# A nanobody on a Nostoc WD40 repeat

The starting design is a nanobody that rests against a WD40 repeat domain-containing protein from an unclassified Nostoc, using all three CDR loops and part of its framework. Every structure and binding effect described here comes from computation, not measurement.

Target sequence: MWDSIESLAISPDGKILICGNYDGTIKLWSLEQGKLLHTWRDGSSSVLGLALSRDGKTLASSNEDSTIHIWQFK

Starting nanobody: QVQLVESGGGLVQAGASLRLSCAASGSSLSSSNVVMGWYRQAPGKQRELVAAITFERGRSNYADSVKGRFTISRDRAKNMVYLQMNSLKPEDTAVYYCNFRLFEGDEVEESWGQGTQVTVSS

Residues are numbered sequentially along each chain, not by an antibody scheme, and belong to the nanobody unless marked as the target's. In CDR1, S32 and N33 hydrogen-bond to the target's N-terminal loop. In CDR2, T54 and N61 lie against target L8, while R57 forms a salt bridge with target E6. CDR3 sets F103 on a hydrophobic patch made of target I5, L17, W29 and L31, then pairs its backbone with target G34 and L36.

Each variant is built from and compared with the reference, the best design up to that point.

## CDR3 and the target's N-terminal segment

The first variant combines D106->E and V108->I in CDR3, and predicted binding moves upward. The pair enters the reference. Position 106 still lies against target L36, position 108 against target W29 and G34, and both keep their backbone hydrogen bonds. The extra carbon in each side chain may fill space better, but the unchanged contacts do not reveal which substitution matters.

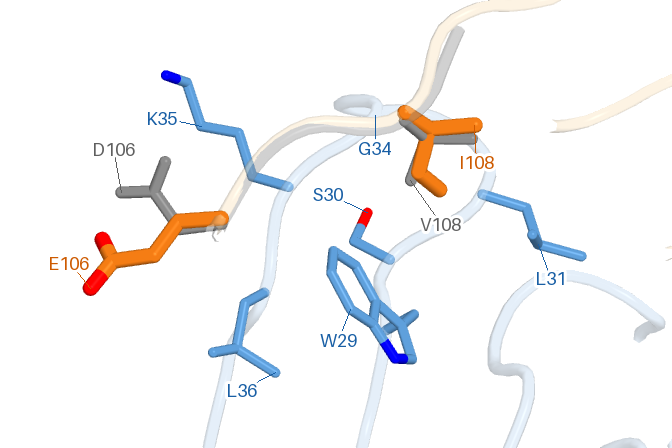
V108->I and D106->E near target W29, G34 and L36, with old side chains in gray, new ones in orange and target residues in blue. These views use one predicted model apiece and draw its polar contacts as dashes; the text counts only contacts that most of the models share.

With S32->G in CDR1 and T54->L in CDR2, the complex is predicted to strengthen, and both are carried forward. Glycine gives up a hydrogen bond to target S4 and only grazes target I5. Where T54 in the reference meets just target L8, leucine spreads over target I5, E6, S7 and L8. This broader nonpolar cover plausibly outweighs the lost bond, although the two changes are not separated.

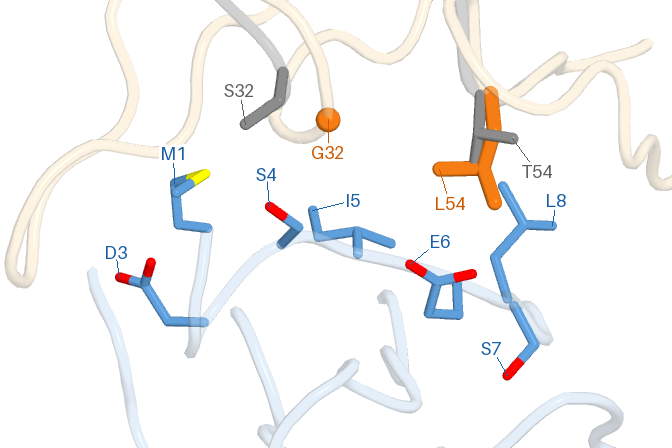
T54->L and S32->G beside the target stretch from D3 to L8.

Taken on its own, F103->R appears to disfavor predicted binding strongly, and the reference stands. The phenyl ring covers target I5, L17, W29 and L31, whereas the arginine variant cannot be placed reliably. The likely difficulty is that a charged group must shed water to occupy a surface that offers little in return.

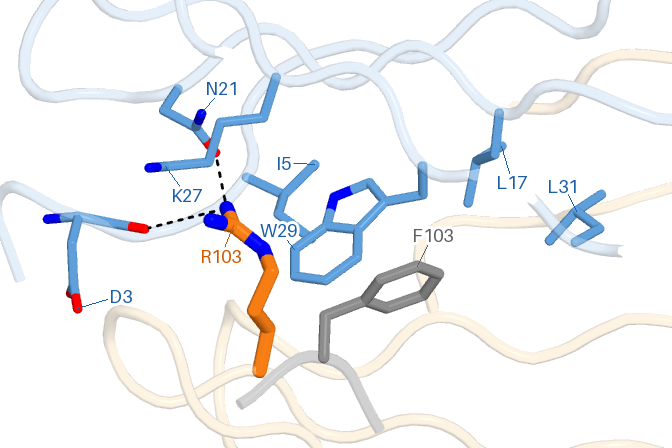
F103->R among target I5, L17, W29 and L31.

For G32->Y, predicted binding moves in neither direction, so glycine stays. Tyrosine rests against target S4, where glycine only brushed target I5. This spot evidently has room for a ring, but a small polar neighbor may give it little to gain.

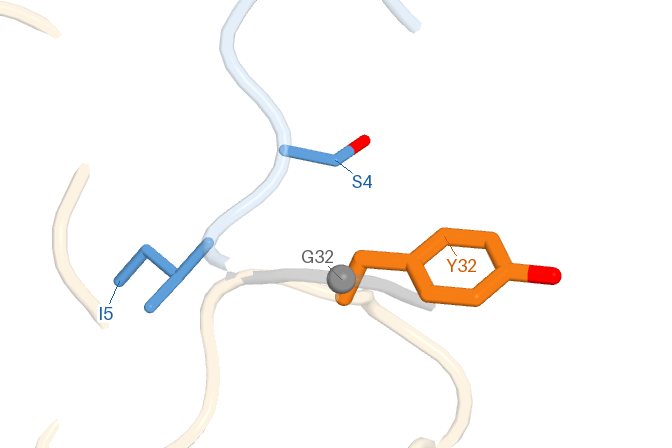
G32->Y next to target S4 and I5.

When F103->N is joined by E106->F, the modelled complex weakens greatly, and neither is kept. No dependable binding arrangement emerges. Asparagine is small and polar, probably a poor cover for the hydrophobic patch, while phenylalanine replaces the glutamate lying along target L36. Either could contribute to the loss.

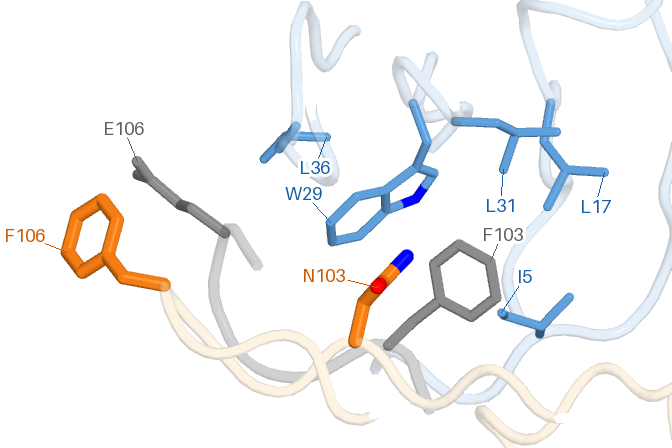
F103->N and E106->F laid onto the earlier design's pose, with target I5, L17, W29, L31 and L36.

## CDR2 and the polar contacts

Taken together, R57->S and R59->Q appear to disfavor predicted binding, and both arginines stay. The salt bridge to target E6 becomes a plain hydrogen bond. Position 59 loses its bond to the backbone of target L48 and merely skims target L8, A9 and I10.

The nanobody also shifts. N33 loses its bond to target I5 and meets target L8, V35 moves from target L8 to target L17 and L31, and L49 leaves target I10. The long arginines may help hold the loops in register.

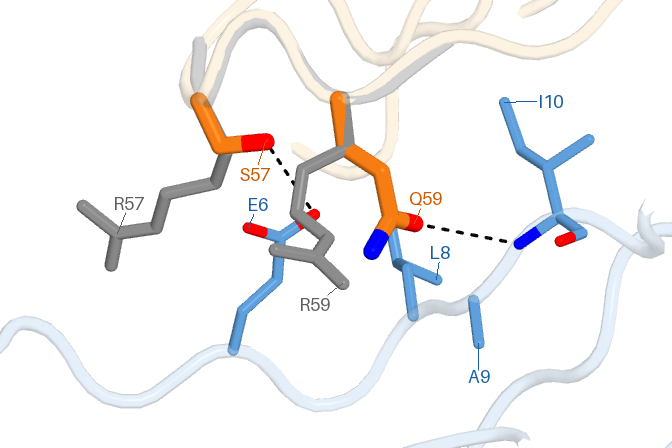
R59->Q and R57->S near target E6, L8, A9 and I10, with the old binder laid onto the new pose.

The next variant pairs S60->V with F103->Y, and predicted binding falls sharply. The reference is unchanged. Position 60 is only marginally in touch with target L8 either way, and tyrosine meets the same target residues as phenylalanine, though L54 loses target S7 and L8. These modest changes hardly explain so large a drop. A hydroxyl on the nonpolar patch or a branched side chain straining CDR2 could be responsible.

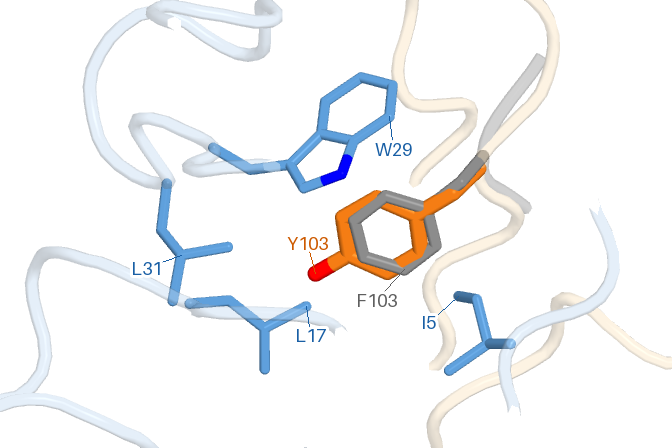
F103->Y against target I5, L17, W29 and L31.

Owing to R57->D, the complex is predicted to weaken severely, and arginine is retained. The variant has no well-defined placement on the target. Aspartate cannot reproduce the salt bridge with target E6 and would bring like charges together, which suggests that charge complementarity matters here.

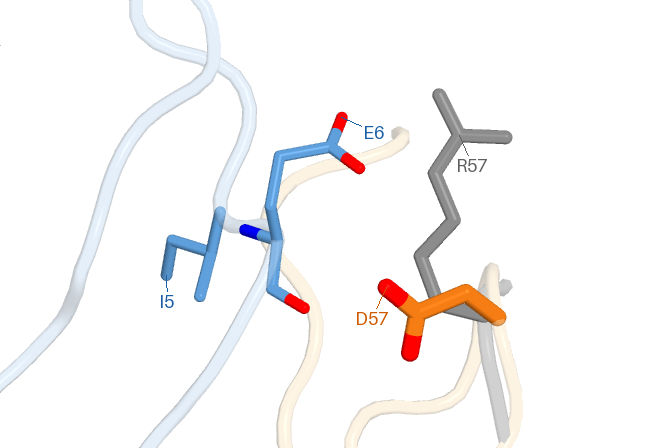
R57->D laid onto the earlier design's pose, beside target I5 and E6.

By itself, E107->Q in CDR3 appears neutral for predicted binding and is not adopted. Although E107 forms a salt bridge with target K35 in the starting design, in the reference it only skirts target W29 and G34. Glutamine does the same, so the charge seems dispensable.

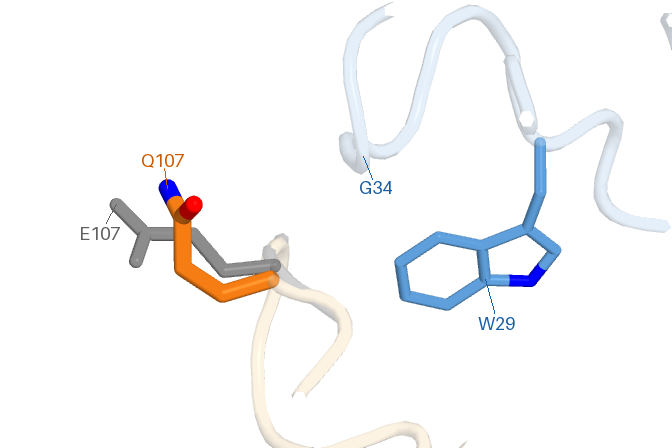
E107->Q near target W29 and G34.

For N33->L with R57->Y, the predicted direction is steeply downward, and the pair is set aside. The binding geometry becomes uncertain. Leucine has no amide with which to bond to the backbone of target I5, and tyrosine has no positive charge for target E6. The share of each in the loss is unknown.

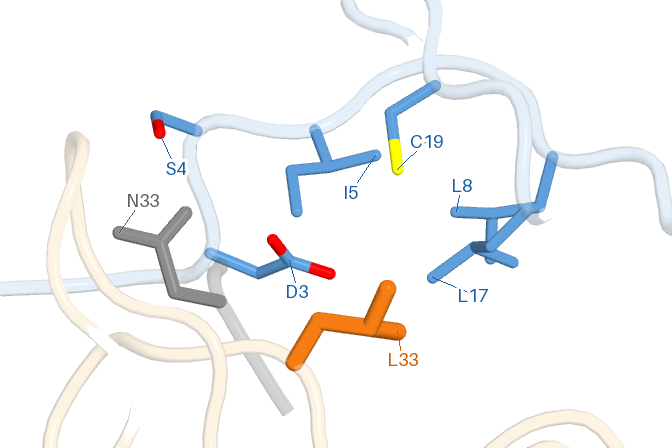
N33->L near target D3, S4, I5 and L8.

## In and around the hydrophobic patch

Owing to R101->G in CDR3, the modelled complex strengthens, and this variant becomes the reference. Arginine lies against target L31, while glycine makes no lasting contact. Elsewhere, L49 now reaches target L31, V35 reaches target L17 and framework Q46 hydrogen-bonds to target K15, though L54 loses target S7. Removing a bulky, charged side chain seems to let the nanobody's body settle against the nonpolar surface.

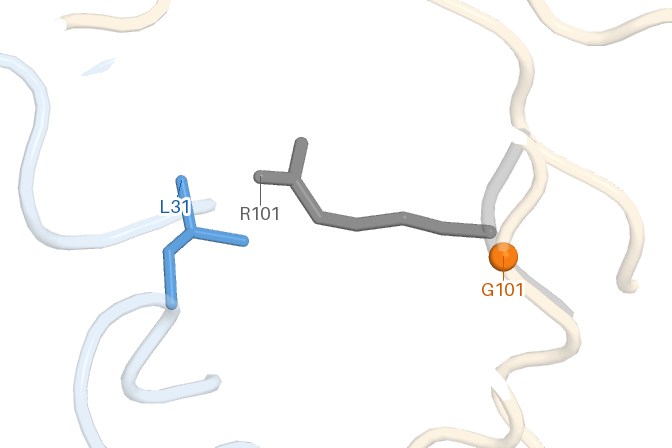
R101->G beside target L31.

As a pair, N61->L and F103->I appear to disfavor predicted binding heavily, and neither is kept. The model finds no convincing fit. Leucine cannot repeat the hydrogen bond from N61 to the backbone of target L8. Isoleucine is nonpolar but lacks the breadth of a ring, so it may cover the patch poorly. The two effects cannot be told apart.

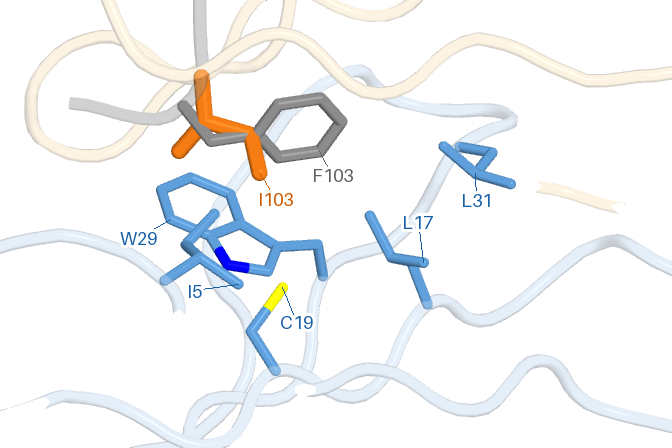
F103->I among target I5, L17, W29 and L31.

With R57->F and E104->R, predicted binding drops far, leaving the reference in place. Phenylalanine forfeits both the packing and the salt bridge with target E6 and scarcely reaches target I5. Position 104 stays at the fringe of target W29 with either charge. The missing salt bridge is the more visible cause, though the charge reversal in CDR3 may add to it.

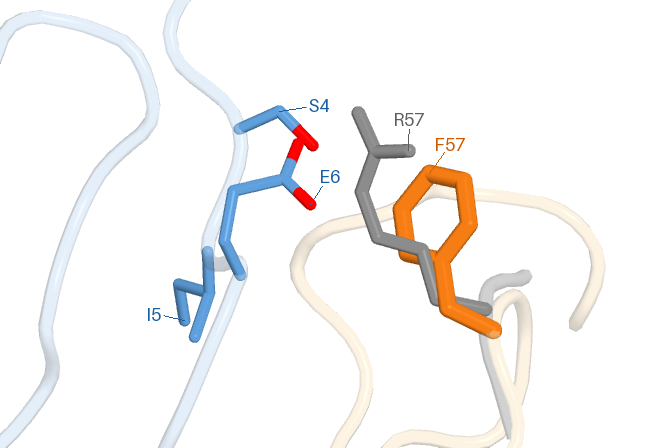
R57->F near target S4, I5 and E6.

Through M36->I in CDR1, the complex is predicted to strengthen, and isoleucine joins the reference. Neither side chain makes sustained contact with the target. Q46 gains packing against target K15, while a backbone hydrogen bond between G32 and target I5 disappears. The contacts do not explain the gain, which may come indirectly from a β-branched residue steadying the nanobody's own fold.

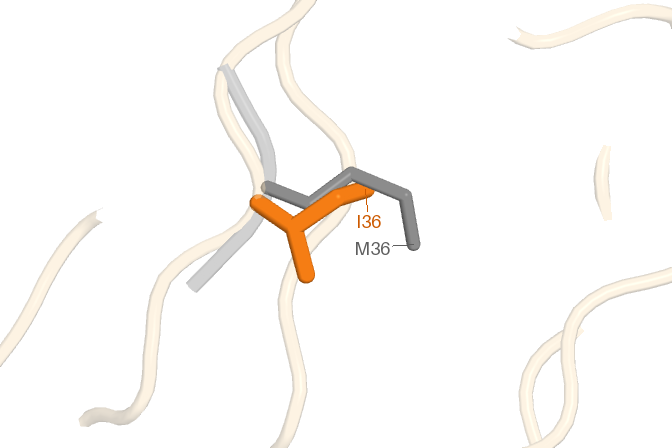
M36->I, with no target residue close enough to be drawn.

In combination, L54->Y and F103->L appear strongly unfavorable for predicted binding and are not carried forward. No trustworthy arrangement of the complex is found. Tyrosine may be too large for the space that leucine fills against target I5, E6 and L8, while leucine at 103 may be too small for the patch.

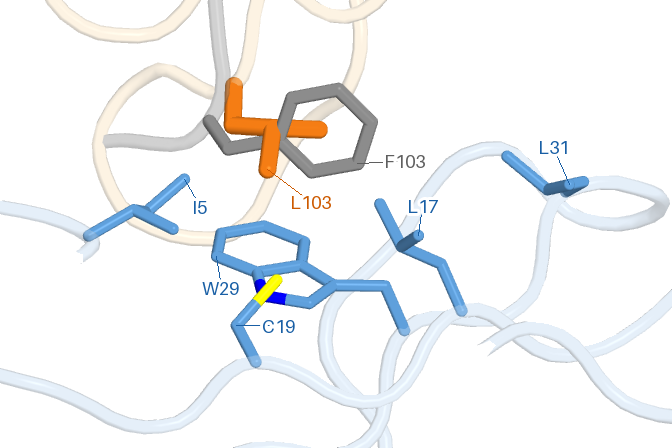
F103->L facing target I5, L17, W29 and L31.

When F103->L is instead paired with I108->P, predicted binding turns sharply downward, and the reference holds. L103 keeps target I5 and W29 but misses target L17 and L31. Proline still lies against target W29 and G34, but it has no backbone NH, and the hydrogen bonding to target G34 is lost. V35 also leaves target L17, while G32 regains its bond to target I5. Thinner packing and broken backbone pairing probably both count.

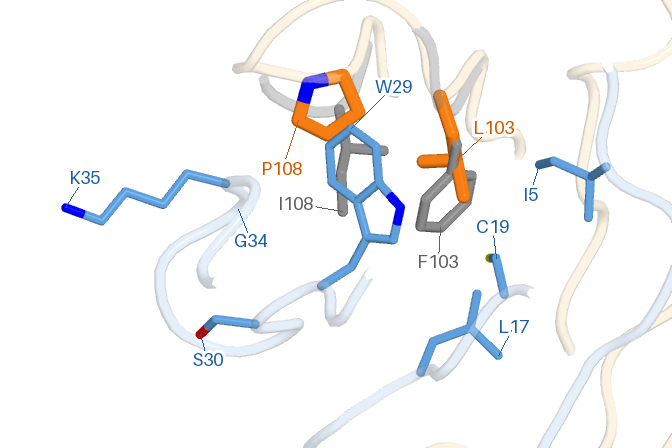
F103->L and I108->P with target I5, L17, W29 and G34.

## The CDR3 strand and the CDR1 edge

With E106->D, which restores the starting residue, the modelled complex holds about as before, so glutamate stays. Aspartate keeps the packing and backbone bond with target L36, and framework D64 regains a salt bridge with target R54. Side-chain length seems to matter little here. This points to V108->I as the source of the first variant's gain, although the surrounding design has since changed.

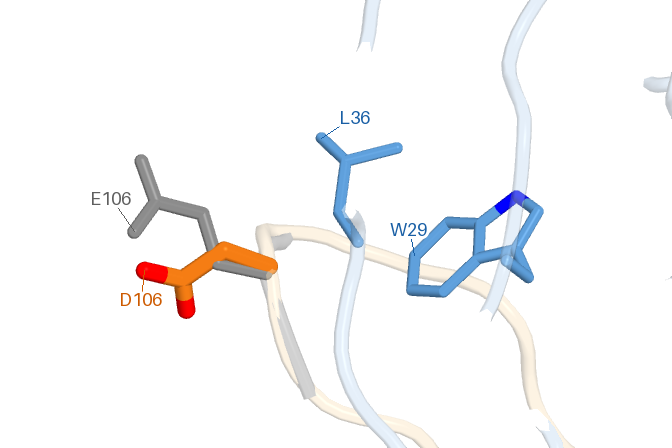
E106->D beside target W29 and L36.

Taken together, N33->S and E106->D appear neutral for predicted binding, and neither is adopted. Serine loses the hydrogen bond and packing with target I5 and only brushes target D3, S4 and I5. D106 keeps its backbone bond to target L36 but no longer packs there. G32 bonds to the backbone of target I5 and D64 pairs with target R54, perhaps compensating. Since E106->D alone is neutral, serine seems tolerated at 33.

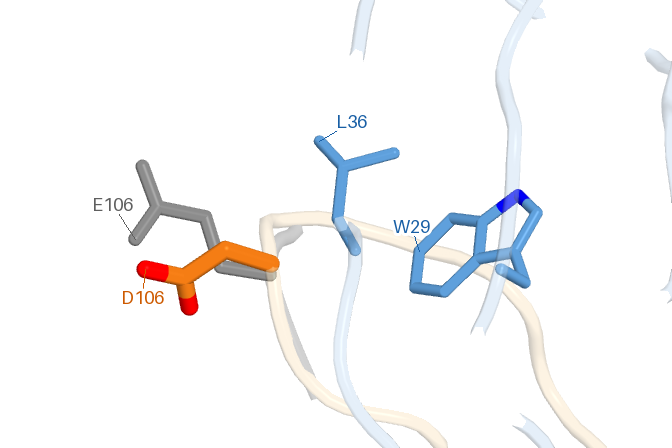
E106->D, from the variant that also carries N33->S, near target W29 and L36.

## What the target wants

The best design carries S32->G, M36->I, T54->L, R101->G, D106->E and V108->I. It is predicted to bind far better than the starting nanobody, through a confidently modelled interface.

Final nanobody: QVQLVESGGGLVQAGASLRLSCAASGSSLSSGNVVIGWYRQAPGKQRELVAAILFERGRSNYADSVKGRFTISRDRAKNMVYLQMNSLKPEDTAVYYCNFGLFEGEEIEESWGQGTQVTVSS

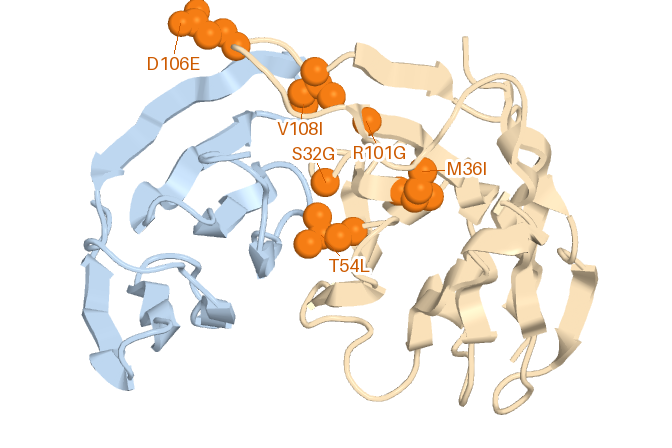
The whole final complex, with the target in pale blue, the binder in pale orange and side chains that differ from the start as orange spheres.

The predictions favor phenylalanine at 103, covering target I5, L17, W29 and L31, and arginine at 57, opposite target E6. Every variant that replaces either fares worse, though only F103->R and R57->D are tested alone.

Around these anchors, the favored design has leucine at 54 along target I5 to L8, and isoleucine at 108 against target W29, with CDR3 backbone bonds to target G34 and L36. R59 and N61 supply polar side chains for the target's backbone, though their individual worth is untested. Glycine is preferred to arginine at 101, apparently making room for V35 and L49, and isoleucine to methionine at 36. Positions 32, 33, 106 and 107 each tolerate some change.

The predictions argue against charge on the hydrophobic patch and an acid facing target E6. Less directly, they also disfavor polar or smaller replacements for the phenyl ring, and proline where CDR3 pairs with the target's backbone.